Student: How does the starting nanobody sit on its target, a DUF4406 domain-containing protein from a Treponema species?

Target: MKARVLYLSGAITNNPNYKIDFAVAYKKLTVAGYKVISPLDICDDGWDWNKCMRHCIEVLVTKCDAVAIIQSWYVSFGSELEMHIAEKLGMPVKTVEDWIEDWIKEGKENG

Starting nanobody: QVQLQESGGGLVQAGGSLRLSCAASGTIISINSMGWYRQAPGKEREFVATIAIRGRTFYADSVKGRFTISRDNAKNTVYLQMNSLKPEDTAVYYCAVRPNDPTDTIYWGQGTQVTVSS

The predicted pose of the binder on its target:
Amino acid sequence: MKARVLYLSGAITNNPNYKIDFAVAYKKLTVAGYKVISPLDICDDGWDWNKCMRHCIEVLVTKCDAVAIIQSWYVSFGSELEMHIAEKLGMPVKTVEDWIEDWIKEGKENG
Amino acid sequence: QVQLQESGGGLVQAGGSLRLSCAASGTIISINSMGWYRQAPGKEREFVATIAIRGRTFYADSVKGRFTISRDNAKNTVYLQMNSLKPEDTAVYYCAVRPNDPTDTIYWGQGTQVTVSS
Repeated sequence: MKARVLYLSGAITNNPNYKIDFAVAYKKLTVAGYKVISPLDICDDGWDWNKCMRHCIEVLVTKCDAVAIIQSWYVSFGSELEMHIAEKLGMPVKTVEDWIEDWIKEGKENG
Repeated sequence: QVQLQESGGGLVQAGGSLRLSCAASGTIISINSMGWYRQAPGKEREFVATIAIRGRTFYADSVKGRFTISRDNAKNTVYLQMNSLKPEDTAVYYCAVRPNDPTDTIYWGQGTQVTVSS
């Protein structure tokens, strides 16, 4: 099976720990074997919310196979939009933890 | 200016059930997400459950299968049905809401005590 490209979705606005949250999630998923695209790597710090969100939506719908949700505190306004788009496009939407569990189950079955 | 009122806490024996409610009032156009967090003495506040505006739910691993979150958008109210309660569920439970806008401002309730005795 091809390695999936996961779009990493989570709360940035009003989340003082967002850099840590995204870094931990990114590492967990990449160690498991997924390819990961993070909005932290594709948006400039100077962009307003609308410019960043438009670019992230473009990347989500053109470069990603599925969505991984960081659920540490809440569902953010941006994550709700990303989840909605992904769901309407038939893309799997699961938590980071669920993606890791799926990888472990597939590894046991293959090995 | 958003005001949150939790209710439904109390003392219950292990294995029992409680239902928490949190009603949001004040100047609110709509609410994106509503959730529950808890803080036991000497511990940091931890995530319990959240429900998004479109009904998708998320749960901490420690409560999956035992707790159910739901919301009534017409009343701006979120509920937490807590079944099969354990002593380690003892905590102050806080309601939290986020408005349906990009600010992602979080409003916290004052908390309601849940005590589970063995």

Tutor: Numbering each chain sequentially, the binder's framework residues Y37 and F47 pack against target W73, and CDR1's N32 hydrogen-bonds to the backbone of target V75 and S76. CDR2 reaches the helix carrying E80, H84 and E87, while CDR3 meets T13, N14, W49 and F77. All structures and outcomes here are computed, not measured.

Student: Changes are always in the binder, then. What does P102D do?

Tutor: It is predicted to impair binding severely. P102 rests against target W49 and F77, whereas the aspartate variant has no reliable placement. Those aromatic rings are probably poor company for a negative charge.

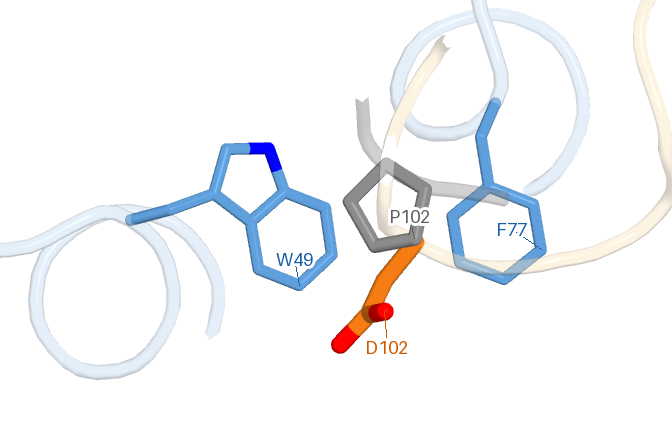
P102D beside target W49 and F77, with the old side chain gray, the new one orange and target residues blue. Here and below, any dashes link polar atoms that lie close in one sampled model; the description keeps to bonds found in a majority of the models.

Student: And I53V/Y59D/D104G?

Tutor: That ranks far lower, with no dependable pose. In the baseline, our best design so far, I53 packs against target E80, Y59's backbone bonds to Q71, and D104 hydrogen-bonds with N14 and F77. Glycine removes a side chain and loosens the loop, but any of the three changes could be responsible.

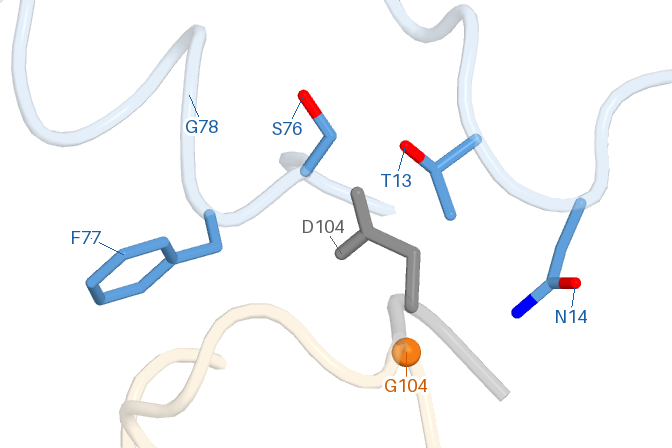
D104G near target T13, N14, S76 and F77.

Student: What about P102F?

Tutor: The modelled interface improves, making this the new baseline. Phenylalanine meets the same target residues as proline, W49 and F77, plausibly offering them more nonpolar surface. Binder R54 also gains a salt bridge to target E87.

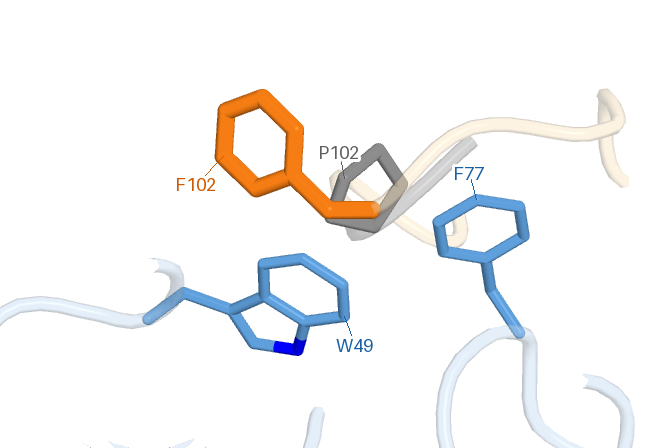
P102F with target W49 and F77.

Student: How does N100H fare?

Tutor: Predicted affinity is much lower. N100 lies against target F77, and with histidine the docking becomes uncertain. The bulkier ring may not fit there.

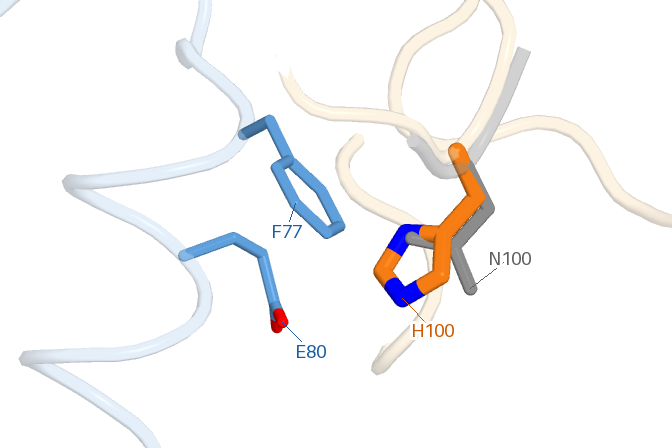
N100H near target F77 and E80.

Student: And Y59A?

Tutor: It scores far below the baseline, without a trustworthy pose. Y59 only grazes target Q71, so contacts don't explain this. The tyrosine might support the nanobody's own structure beside CDR2.

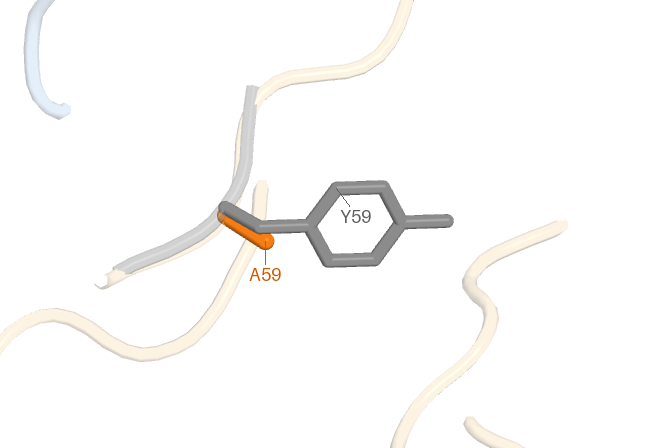
Y59A laid onto the earlier design's pose, with no target residue close enough to draw.

Student: What happens with N32G/D101W/F102D?

Tutor: The modelled interface deteriorates sharply, leaving no clear binding mode. Previously N32 bonded to target V75's backbone, D101 brushed F77, and F102 packed against W49 and F77. Aspartate at 102 is suspect from its earlier result, though the other changes may contribute.

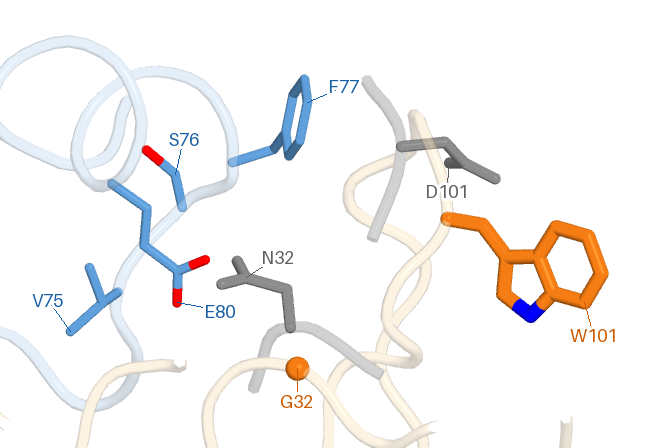
N32G and D101W near target V75, S76, F77 and E80.

Student: What about Y59N?

Tutor: It ranks lower, though the complex holds together. Asparagine, like tyrosine, scarcely reaches target Q71. Elsewhere, binder S33 gains a hydrogen bond to V75's backbone while R54 loses its bridge to E87, suggesting an indirect effect.

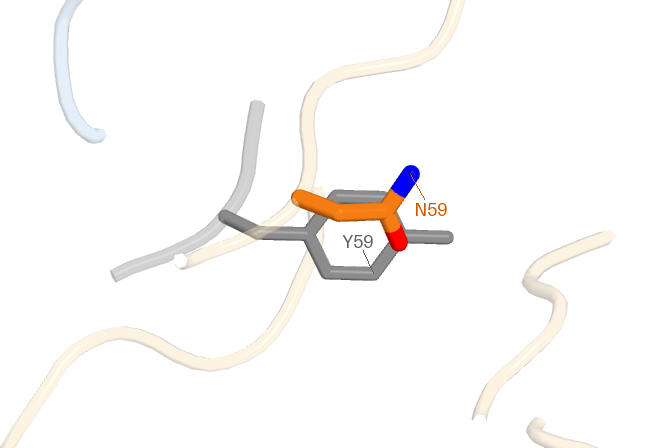
Y59N, with no target residue near enough to show.

Student: And N100Y/F102D/D104G?

Tutor: Predicted affinity is far lower, and the pose is unresolved. All three original residues contact target F77, with N100 and F102 packing against it and D104 bonding to its backbone. Disturbing them together may unseat CDR3.

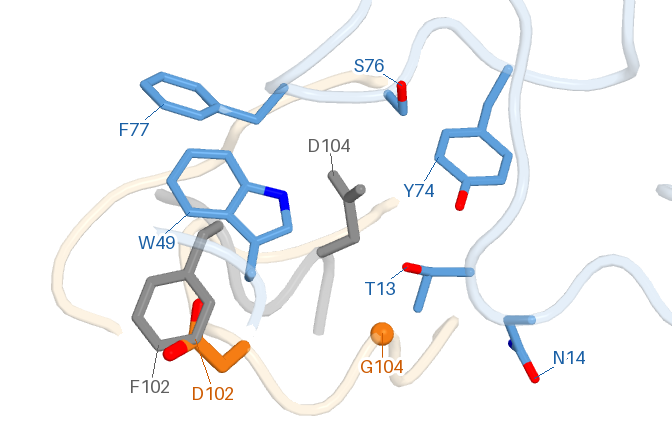
D104G and F102D among target T13, N14, W49, S76 and F77.

Student: How about R54K?

Tutor: This change is predicted to impair binding greatly. R54 forms salt bridges with target E80 and E87 and a hydrogen bond with H84, while the lysine variant cannot be placed reliably. Charge alone seems insufficient: arginine's longer side chain and broad guanidinium group can engage several partners at once.

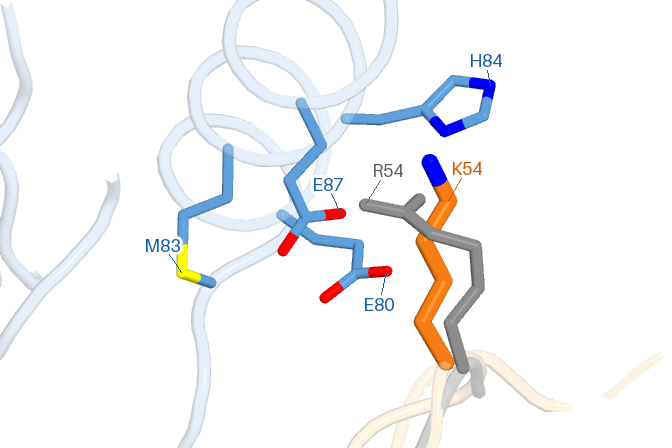
R54K laid onto the earlier design's pose, beside target E80, H84 and E87.

Student: What does I53V/R56S/D104I give?

Tutor: A variant ranking far lower, with no convincing pose. I53 packed against target E80, and R56 lay along I69 and M83 while pairing with E87. Serine lacks that reach and charge, and isoleucine cannot reproduce D104's side-chain hydrogen bonding. Their separate costs are unknown.

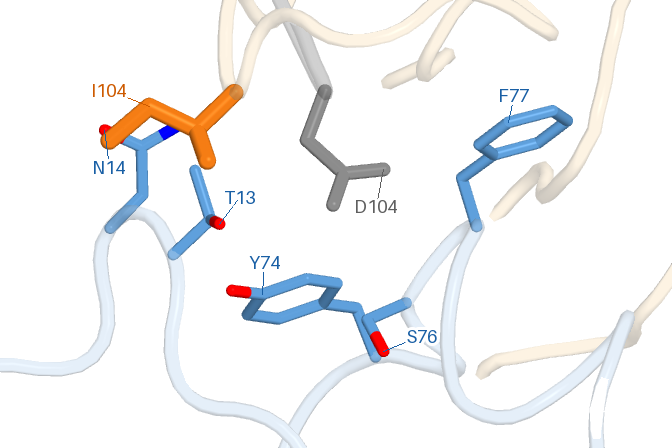
D104I laid onto the earlier design's pose, near target T13, N14, S76 and F77.

Student: And R98V/N100D/D104I?

Tutor: It scores far below the baseline, and its placement is uncertain. R98 packed against target Y74, N100 against F77, and D104 against S76. Moving a negative charge beside F77's ring while making 104 nonpolar could be costly, but no change is isolated.

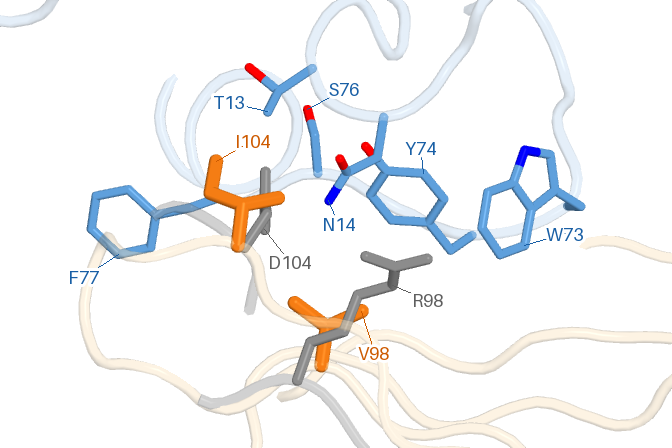
D104I and R98V near target N14, W73, Y74, S76 and F77.

Student: What about T57I?

Tutor: It is predicted to improve binding and joins P102F in the baseline. Threonine only skims target Q71, and isoleucine makes no lasting target contact, so the contacts leave the gain unexplained.

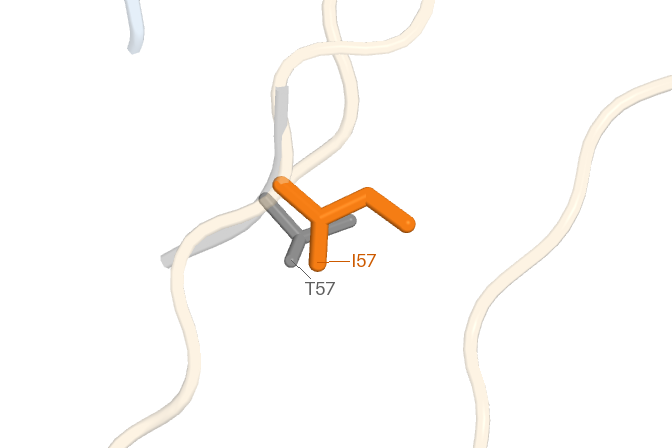
T57I, with no target residue within drawing distance.

Student: How does Y59A/P99L/T105E do?

Tutor: The modelled interface deteriorates markedly. Positions 59 and 99 lack stable target contacts before and after, and 105 still just brushes target N14. Elsewhere, target W73's backbone hydrogen bond passes from binder Y37 to T50, F58 gains packing on W73, and T50 loses packing on Y74. Y59A is a likely contributor, given its result alone.

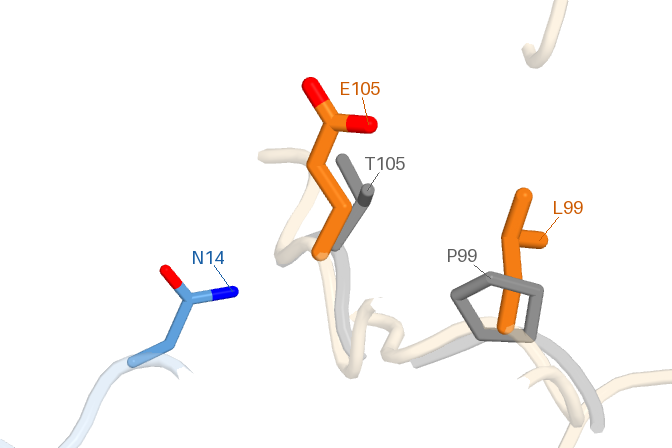
T105E and P99L, with target N14.

Student: And F58Q/D101E/F102N?

Tutor: That ranks much lower, with no credible pose. F58 covered target I69, Q71, S72 and V75, F102 met W49 and F77, and D101 hardly reached F77. Swapping two aromatic rings for polar amides probably sacrifices nonpolar packing.

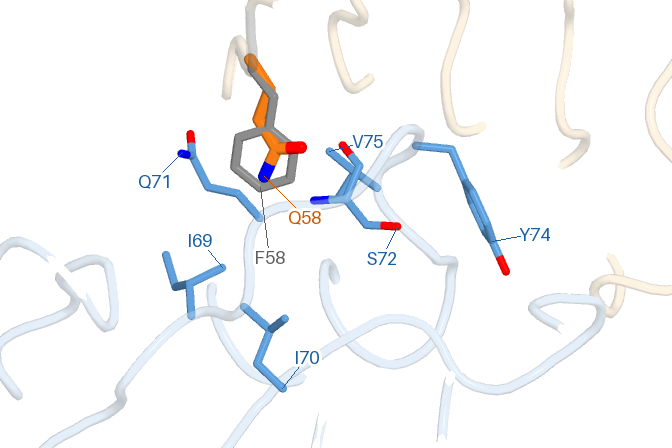
F58Q laid onto the earlier design's pose, near target I69, Q71, S72 and V75.

Student: What about N32L/R54N/N100L?

Tutor: Predicted affinity is substantially lower, and no pose stands out. Leucine cannot make N32's side-chain bond to target V75, asparagine cannot make R54's salt bridge to E80, and N100's fit against F77 may suffer too. The loss can't be apportioned.

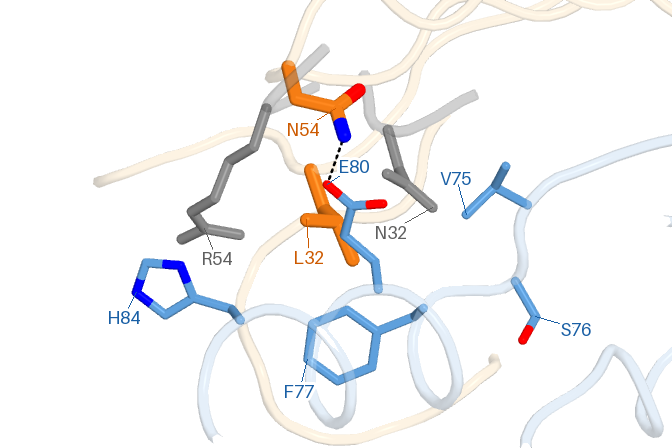
N32L and R54N near target V75, S76, E80 and H84.

Student: And R98V/P99L/I106V?

Tutor: It scores above the baseline, and all three changes carry forward. V98 packs against target Y74 as arginine did, L99 stays out of steady contact, and V106 newly meets W73. Binder S33 gains packing on Y74 and V75 and a bond to V75's backbone, while T50 loses its W73 packing and T103 its bond to N14. The aromatic loop may nestle better, but no single change earns the credit. R98V and P99L also appeared in lower-ranking variants, so a combination's result needn't apply to each member.

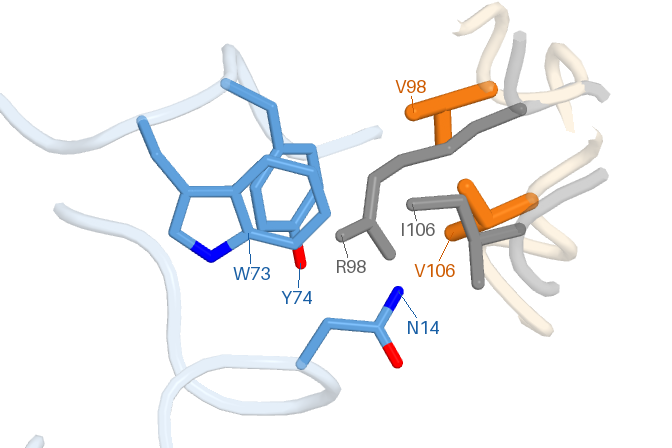
R98V and I106V near target N14, W73 and Y74.

Student: What does D104N do?

Tutor: The variant ranks far lower. Asparagine keeps the packing against target T13, Y74 and S76 and the bonds to N14 and F77, but loses the hydrogen bond to Y74. Since the shapes are so similar, the carboxylate's charge and its ability to accept hydrogen bonds probably matter.

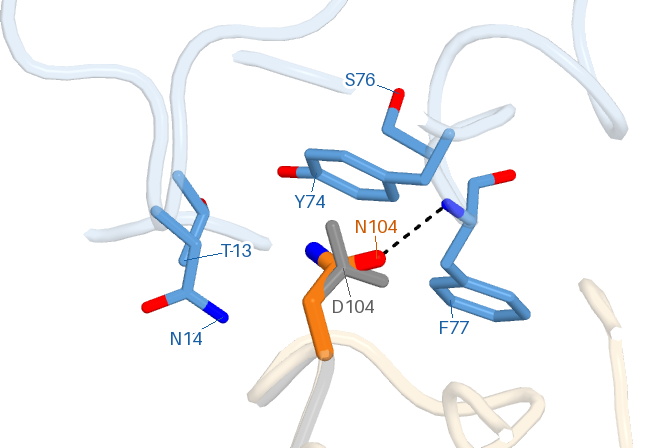
D104N among target T13, N14, Y74, S76 and F77.

Student: Which design comes out best overall?

Tutor: The one carrying T57I/R98V/P99L/P102F/I106V. It ranks far above the start, with a confidently predicted interface.

Final nanobody: QVQLQESGGGLVQAGGSLRLSCAASGTIISINSMGWYRQAPGKEREFVATIAIRGRIFYADSVKGRFTISRDNAKNTVYLQMNSLKPEDTAVYYCAVVLNDFTDTVYWGQGTQVTVSS

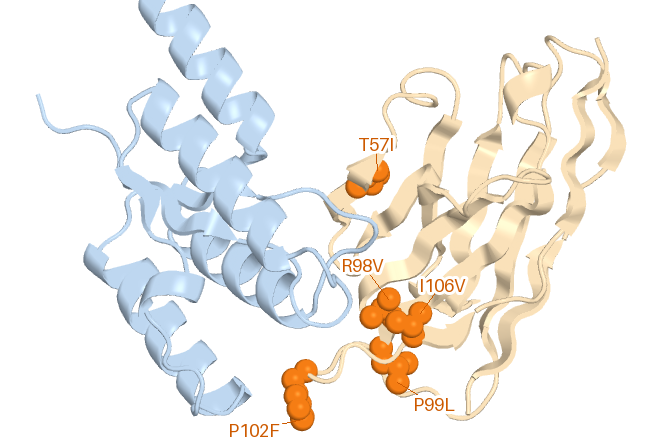
The final complex, with the target pale blue, the binder pale orange and side chains differing from the start as orange spheres.

Student: So what does this target want from a binder?

Tutor: The predictions favor nonpolar packing around its aromatic residues, anchored by specific polar contacts. That means phenylalanine at binder position 102 against target W49 and F77, aspartate at 104 beside Y74 and F77's backbone, arginine at 54 for E80, H84 and E87, and compact asparagine at 100. Tyrosine at 59 and isoleucine at 57 are favored despite little direct contact.

With less evidence for each individually, the best model also has Y37, F47 and V106 on target W73, V98 on Y74, N32 and S33 bonding to the neighboring backbone, F58 over I69 and V75, and R56 pairing with E87. The predictions argue against aspartate at 102, histidine at 100, shrinking Y59, and even the seemingly conservative R54K and D104N.